Biochemist: The site on this Mycoplasmatota RNA polymerase sigma factor is mostly helical, with aromatic and methionine side chains lying among acidic ones. How does a nanobody cover the greasy part while accommodating the charges? Here are the sequences, each numbered sequentially along its chain.

Target: MILDKHQIEQLKNRNEALFETIYEETKRGVYSMIFSIVKDHAQSEDLMQDVYMRMLIKIDQYKVGTNFKNWLLQIAKNQAIDAYRRDKKFQHMDDETIHHMESSRDENPEEEDQFNRMLSVLDDLEKTIVILKVVDDMSHKDIAKIVNKPLGTVLWLYQRALNKLKAYQGDVS

Starting nanobody: EVQLVESGGGLVQTGDSLRLSCAASGSIFQLGNYAWFRQAPGKQRELVARVRFTGSIDYADFAKVRFTISRDTAKQTVYLQMSSLRPEDTAVYYCAVSQGRFSYWGQGTQVTVSS

Predicted complex (target, then binder):
Amino acid sequence: MILDKHQIEQLKNRNEALFETIYEETKRGVYSMIFSIVKDHAQSEDLMQDVYMRMLIKIDQYKVGTNFKNWLLQIAKNQAIDAYRRDKKFQHMDDETIHHMESSRDENPEEEDQFNRMLSVLDDLEKTIVILKVVDDMSHKDIAKIVNKPLGTVLWLYQRALNKLKAYQGDVS
Amino acid sequence: EVQLVESGGGLVQTGDSLRLSCAASGSIFQLGNYAWFRQAPGKQRELVARVRFTGSIDYADFAKVRFTISRDTAKQTVYLQMSSLRPEDTAVYYCAVSQGRFSYWGQGTQVTVSS
């Protein structure tokens, strides 16, 4: 994904349609990056908002013509590391008196897809690499930069992830 | 910089339904974590329902069956559909939005449920 100058101006002017397009194309990679670091679903959902808010605030720092997904994932990584260092438990919306509140309703079972269930057999880094490669169409070289691992390590983890997915699909032989 | 305006409150009878609306302005609507809170006279403000940026929804126990939170991006509006209203639901209902560590609140709308 590459943004041009017109798209950057649209984001500055709060264009909802462009924002939705960016969110839908990046949300899985952003969430997976955050979760691989903080390892908490509720904190990861709150950090998702922080990432996209910072995307809008820092949009002038995006270099036109470069990979926008990589730029956004670096923001996501930085936000997740900062949250992890300060406190493993991210503060919720300002209602400290709600003790009986249930988690998200039904974990959205109608929205849960087969792809996400297959990914559950992977460890967090493997899942992030697979999502960035398969969903976000990133090169292994770019993935290595963003996850801060040598290219050889990323290639090995990707292959290991594929082997785990193959085993999950059927082990009848 | 977010502004929230609640509407739809009023006086209703036990068993009635009522839909509250919260019109939002000032930022990208889809980005916000929206919630409804209520405060009865002499009681603390309590969460009724929340819809997060990601689409996750949480309800207080008393609201799970009778109330539904939703949002409409095209109208930039958050709704609270309340059914089977009871006198104990009488309160000022507030819309709130969270952006980072900041919270923004509406002025509230009165819901009164008579016997």

Structural biologist: Every structure and binding outcome here comes from a prediction model, not from measurement. At the start, the binder's Ile28, Leu31 and Phe53 cover a hydrophobic patch that includes the target's Phe19 and Tyr52, while its Arg52 pairs with the target's Glu45 and Asp46.

Biochemist: What happens on changing Leu31 to Phe in CDR1?

Structural biologist: A large predicted loss. The leucine rests against the target's Gln49, Tyr52 and Met53, and its backbone hydrogen-bonds to Gln49. With phenylalanine the model cannot place the binder reliably, perhaps because the ring is too bulky. Leucine stays.

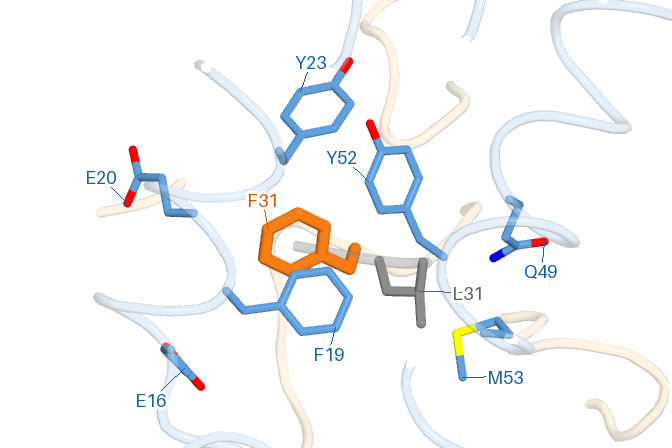
Leu31 to Phe near the target's Gln49, Tyr52 and Met53, with the old side chain gray, the new one orange and target residues blue. These views use one predicted model apiece and draw its polar contacts as dashes; the discussion ignores those that don't recur across predictions.

Biochemist: And Arg52 to Lys, in CDR2?

Structural biologist: This variant is a better predicted binder and becomes the working design. Lysine keeps the salt bridges to the target's Glu45 and Asp46 but lacks arginine's hydrogen bond to the Ala42 backbone. The pose shifts, and the binder's Leu47 and Asp58 leave the target's Ile98 and Met101, respectively. Those contacts alone don't explain the gain.

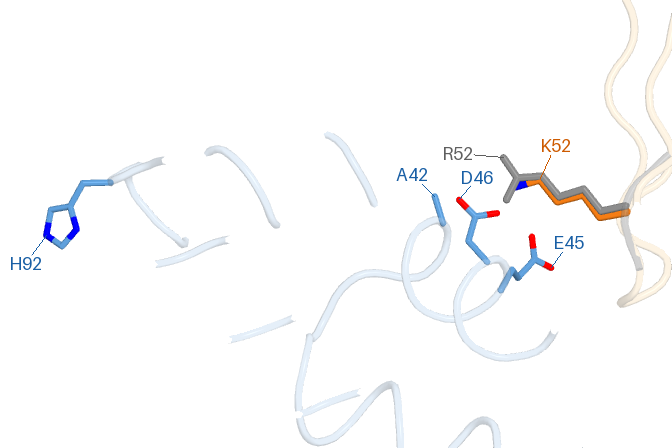
Arg52 to Lys, with the target's Ala42, Glu45 and Asp46.

Biochemist: What about Gly32 to His, in CDR1?

Structural biologist: It is predicted to impair binding, so glycine remains. Either residue only grazes the target's Gln49, but the binder loses the Lys52 salt bridge to Asp46 and the Gly100 backbone bond to Gln49. Adding a side chain may disturb the neighboring loops.

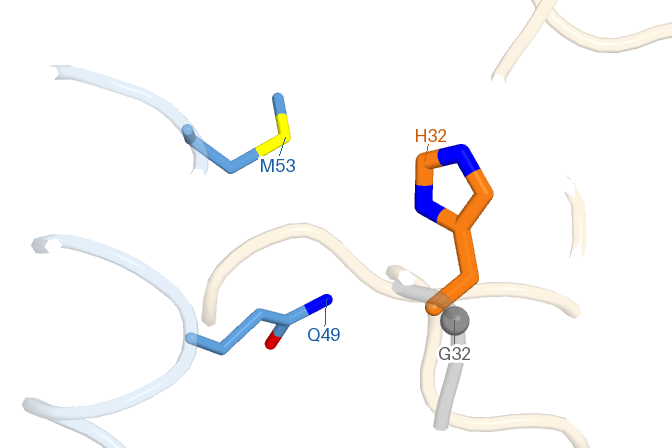
Gly32 to His, with the target's Gln49 and Met53.

Biochemist: How does Gln99 to Met fare in CDR3?

Structural biologist: It gives a predicted gain and joins the working design. Both side chains lie against the target's Met53, and a nonpolar thioether plausibly suits that neighbor better than a polar amide does.

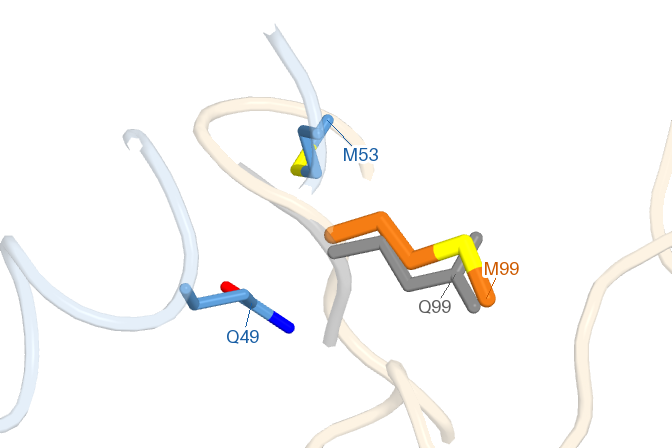
Gln99 to Met, with the target's Gln49 and Met53.

Biochemist: Take Phe29 to Met in CDR1 together with Gly100 to Gln in CDR3.

Structural biologist: The pair is less likely to bind, by the model, and is dropped. Both positions keep their backbone bonds, to the target's Glu16 and Gln49, respectively. Gln100 adds a hydrogen bond to the target's Asp46 backbone, and the binder's Thr73 adds one to Glu20. However, its Lys52 loses Asp46 and its Thr54 leaves Met48. Neither change can be blamed individually.

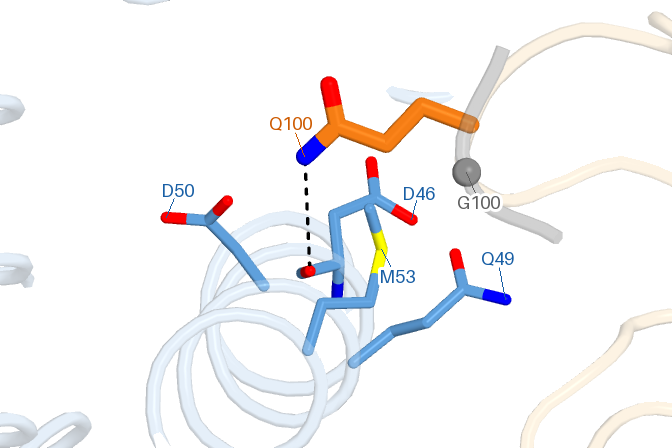
Gly100 to Gln, with the target's Asp46, Gln49 and Asp50.

Biochemist: What does Ser56 to Asp do in CDR2?

Structural biologist: It makes a poorer predicted binder, so serine stays. The serine hydrogen-bonds to the target's Glu45, whereas aspartate sets a negative charge beside it. Repulsion probably drives the accompanying shift in pose, in which the binder's Lys52, Phe53 and Thr54 lose Asp46, Phe19 and Met48, respectively.

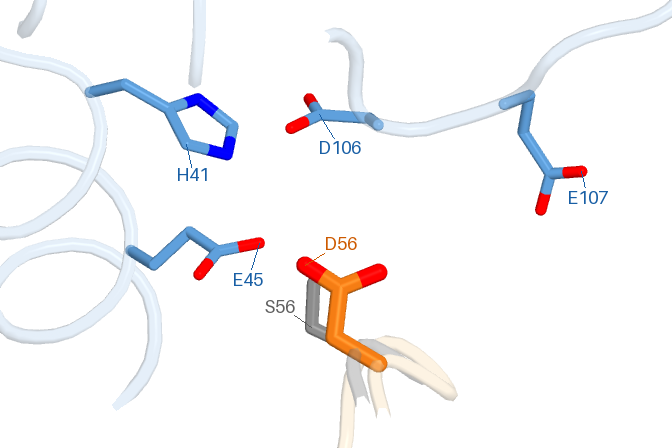
Ser56 to Asp, with the target's His41 and Glu45.

Biochemist: And Tyr59 to Lys, further along CDR2?

Structural biologist: Predicted binding is essentially unchanged. Neither residue holds a lasting contact with the target, and the working design keeps tyrosine.

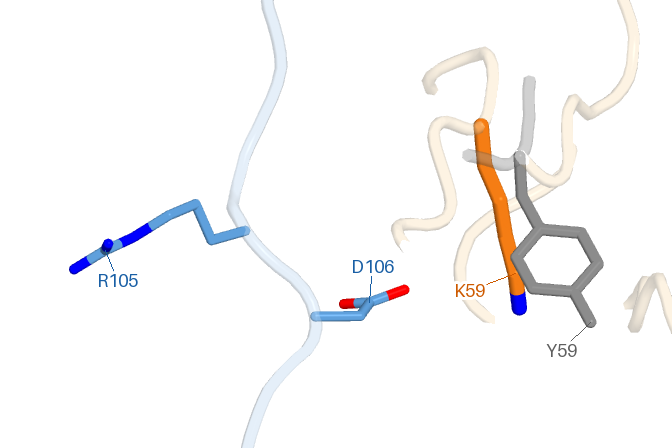
Tyr59 to Lys, with the target's Arg105 and Asp106.

Biochemist: Suppose we change Leu31 to Lys and Thr54 to Ile.

Structural biologist: That is predicted to impair binding severely, and neither is kept. No dependable pose emerges. Lysine would bring charge among the target's Phe19, Tyr52 and Met53. In CDR2, isoleucine would lack the hydroxyl with which threonine bonds to the target's Glu45 while touching Met48. Either could be responsible.

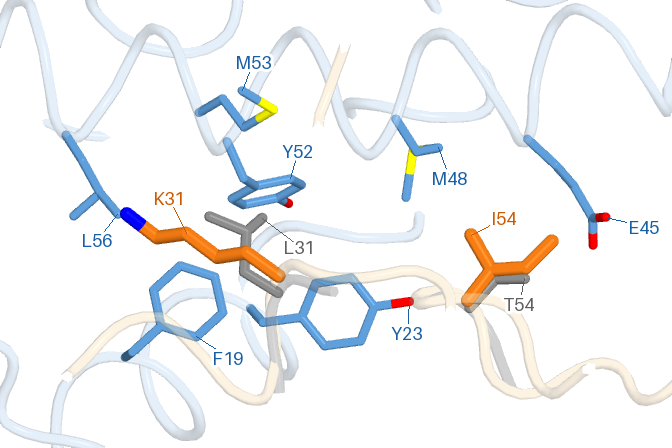
Leu31 to Lys and Thr54 to Ile, laid onto the earlier design's pose, with the target's Phe19, Glu45, Met48, Tyr52 and Met53.

Biochemist: What about Ser98 to His with Met99 to Ser, both in CDR3?

Structural biologist: The variant is a far poorer predicted binder and is set aside. His98 retains the backbone bond to the target's Gln49, but Ser99 scarcely reaches Met53. Although the binder's Leu31 now leans on Gln49, its Phe53 leaves Phe19, its Thr54 leaves Met48, and its Gly100 loses the bond to Gln49. Uncovering Met53 may contribute, though histidine's role isn't isolated.

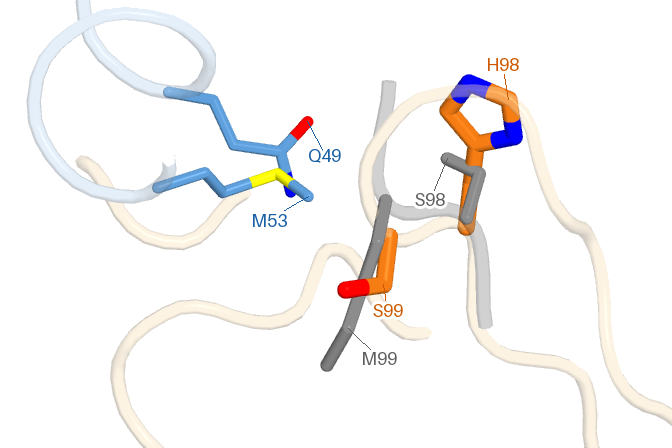
Ser98 to His and Met99 to Ser, with the target's Gln49 and Met53.

Biochemist: How about Ile28 to Arg, in CDR1?

Structural biologist: A predicted loss, so isoleucine stays. It nestles against the target's Arg14, Glu16, Phe19 and Leu56. Arginine bonds to the target's Leu11 backbone but gives up Glu16 and Phe19 and brings a positive charge near Arg14. The binder's Gln30 trades its backbone bond to Glu16 for a bond to Glu20, and its Lys52 loses Glu45. Repulsion and poorer hydrophobic cover are likely causes.

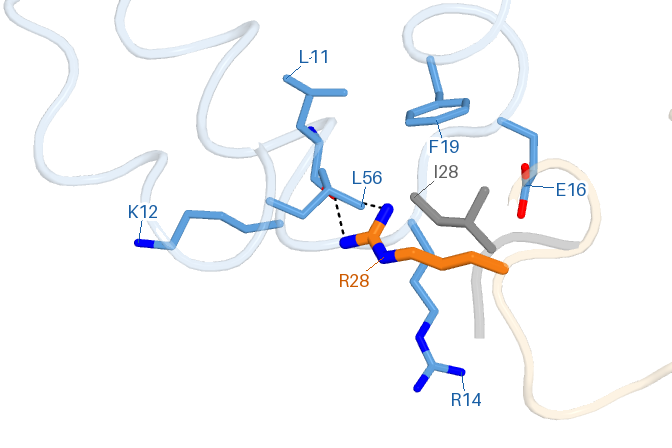
Ile28 to Arg, with the target's Leu11, Arg14, Phe19 and Leu56.

Biochemist: What does Leu31 to Phe do now that Lys52 and Met99 are present?

Structural biologist: It is again much less likely to bind, by the model, and is discarded. Leucine sits against the target's Phe19, Tyr52 and Met53, while the phenylalanine variant has no trustworthy placement. Being hydrophobic seems insufficient here without the matching shape.

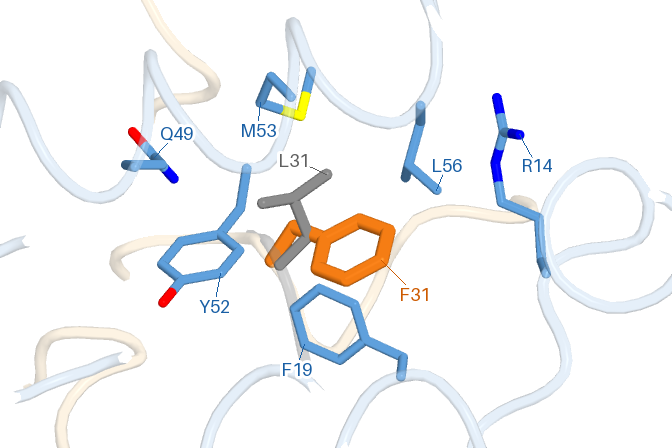
Leu31 to Phe, with the target's Phe19, Gln49, Tyr52 and Met53.

Biochemist: Consider Gln30 to Lys in CDR1 with Ser98 to Phe in CDR3.

Structural biologist: Together they are predicted to improve binding, and both enter the working design. Lys30 keeps the backbone bond to the target's Glu16 and the contacts with Phe19 and Glu20, and extends to Tyr23. Phe98 simply preserves the backbone bond to the target's Gln49. The extra reach may help, but the credit can't be divided.

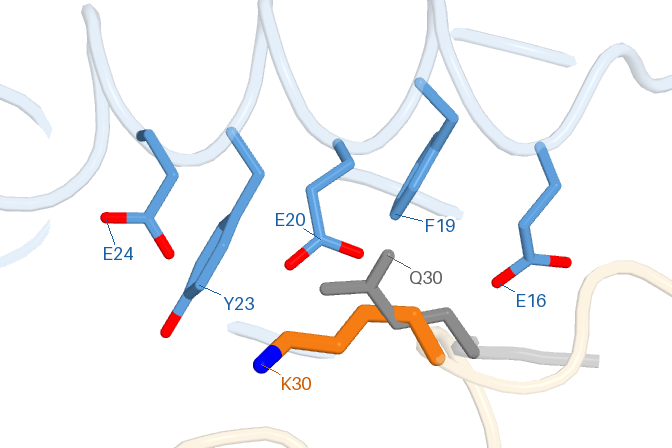
Gln30 to Lys, with the target's Glu16, Phe19, Glu20 and Tyr23.

Biochemist: And Phe29 to Met with Phe53 to Leu?

Structural biologist: The predicted loss is large, and both phenylalanines stay. The model finds no convincing arrangement for this variant. Phe29 bonds through its backbone to the target's Glu16, while Phe53 in CDR2 fits among Phe19, Tyr23, Met48, Gln49 and Tyr52. The earlier variant with Met29 still had a defined pose, so I suspect the missing ring at 53, though that change never appears alone.

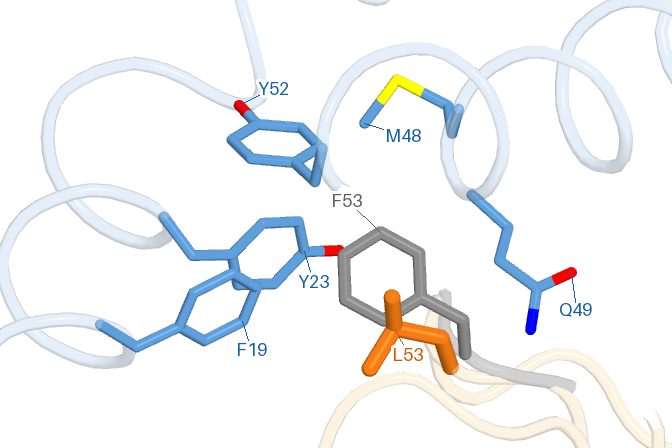
Phe53 to Leu, laid onto the earlier design's pose, with the target's Phe19, Tyr23, Met48 and Tyr52.

Biochemist: What comes of Ser27 to Asp and Lys30 to Met, both in CDR1?

Structural biologist: The variant is more likely to bind, by the model, and becomes the working design. Ser27 only brushes the target's Glu16, whereas Asp27 forms a salt bridge with Arg14. Met30 keeps all of lysine's contacts, so those evidently need no positive charge, and the binder's Leu31 settles against Gln49. The salt bridge is a plausible cause, but it arrives together with the methionine.

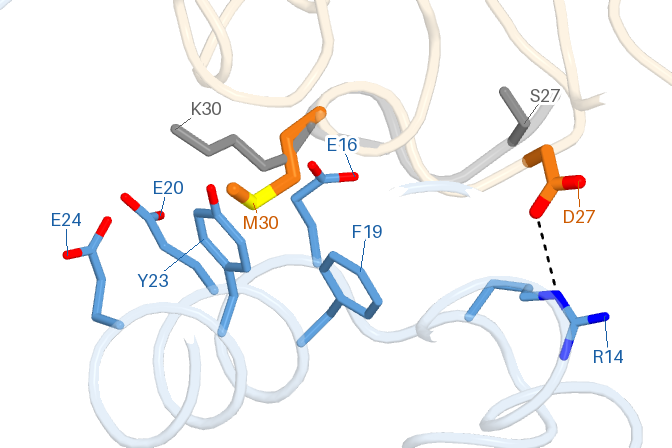
Ser27 to Asp and Lys30 to Met, with the target's Arg14, Glu16, Phe19 and Tyr23.

Biochemist: Then Met30 to Ile?

Structural biologist: There is no clear predicted gain or loss, so methionine stays. Isoleucine keeps the target's Glu16, Phe19 and Glu20 but falls short of Tyr23. That suggests the Tyr23 contact is dispensable, and weakens it as an explanation for the earlier gain.

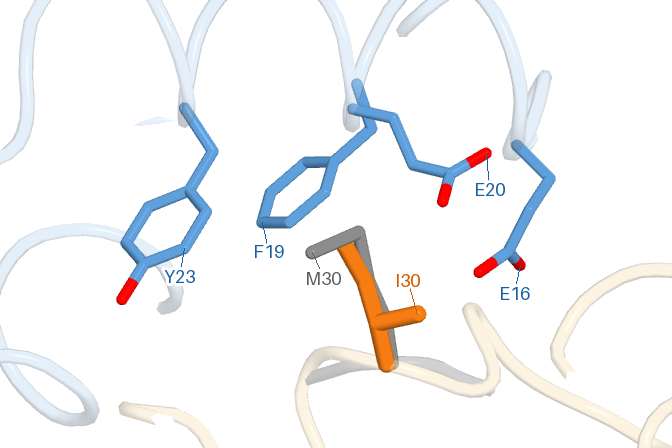
Met30 to Ile, with the target's Glu16, Phe19, Glu20 and Tyr23.

Biochemist: What about Ser56 to Glu?

Structural biologist: It is predicted to impair binding and isn't kept. Like aspartate, glutamate replaces serine's hydrogen bond to the target's Glu45 with a nearby negative charge. Both acids fare poorly, which points to charge more than length.

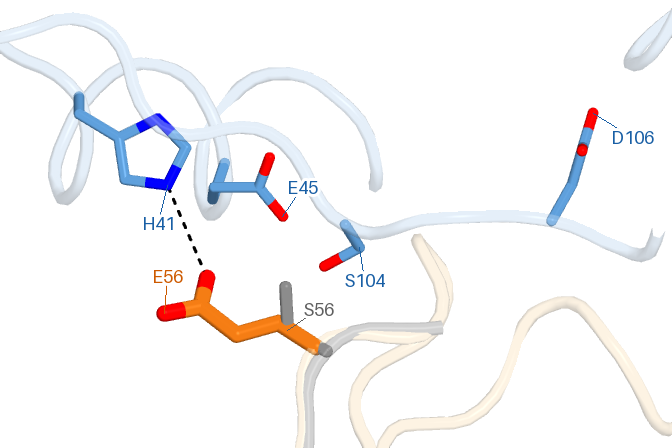
Ser56 to Glu, with the target's His41 and Glu45.

Biochemist: And Leu31 to Val with Asp58 to Glu?

Structural biologist: That is a much poorer predicted binder, so neither carries forward. Val31 still touches the target's Phe19, Tyr52 and Met53 and keeps the backbone bond to Gln49, but no longer rests against that residue. In CDR2, Glu58 reaches the target's Met101, where aspartate had no stable partner. The pose shifts: the binder's Met30 picks up Arg14 and Leu56, its Ile28 loses Arg14 and Phe19, its Phe29 loses Glu16, and its Arg101 approaches the like-charged Arg86. Valine may underfill the space, though Glu58 could contribute.

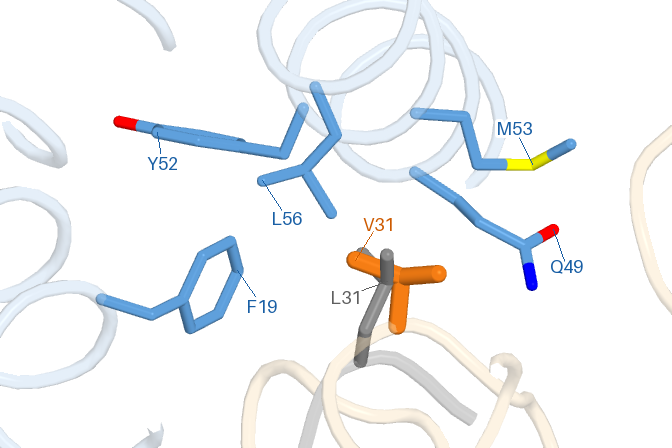
Leu31 to Val, with the target's Phe19, Gln49, Tyr52 and Met53.

Biochemist: Which design comes out best overall?

Structural biologist: The one carrying Asp27, Met30, Lys52, Phe98 and Met99. It is a far better predicted binder than the start, with a confidently modelled interface.

Final nanobody: EVQLVESGGGLVQTGDSLRLSCAASGDIFMLGNYAWFRQAPGKQRELVARVKFTGSIDYADFAKVRFTISRDTAKQTVYLQMSSLRPEDTAVYYCAVFMGRFSYWGQGTQVTVSS

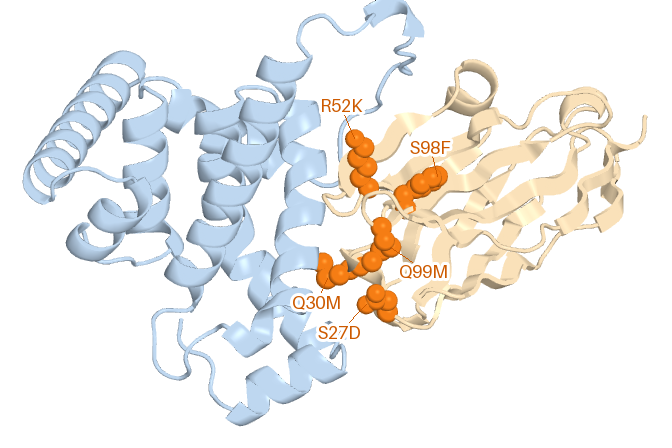
The whole final complex, with the target pale blue, the binder pale orange and side chains that differ from the start as orange spheres.

Biochemist: So what does this target want from a binder?

Structural biologist: The predictions favor a closely fitted hydrophobic center. The binder's Ile28, Leu31 and Phe53 share the target's Phe19, the latter two also cover Tyr52, and its Met99 lies against Met53. Every variant replacing Leu31 is a large predicted loss, whereas position 30 accepts methionine or isoleucine. Backbone bonds from the binder's 29 and 30 hold the target's Glu16, and those from 31, 98 and 100 hold Gln49.

At the rim, the predictions favor complementary partners: the binder's Asp27 for the target's Arg14, its Lys52 for Asp46, and its small hydroxyl-bearing Thr54 and Ser56 for Glu45. They argue against an acid at the binder's position 56, arginine at 28 and a bulky replacement for Gly32 and, less certainly, against smaller side chains at 53 and 99.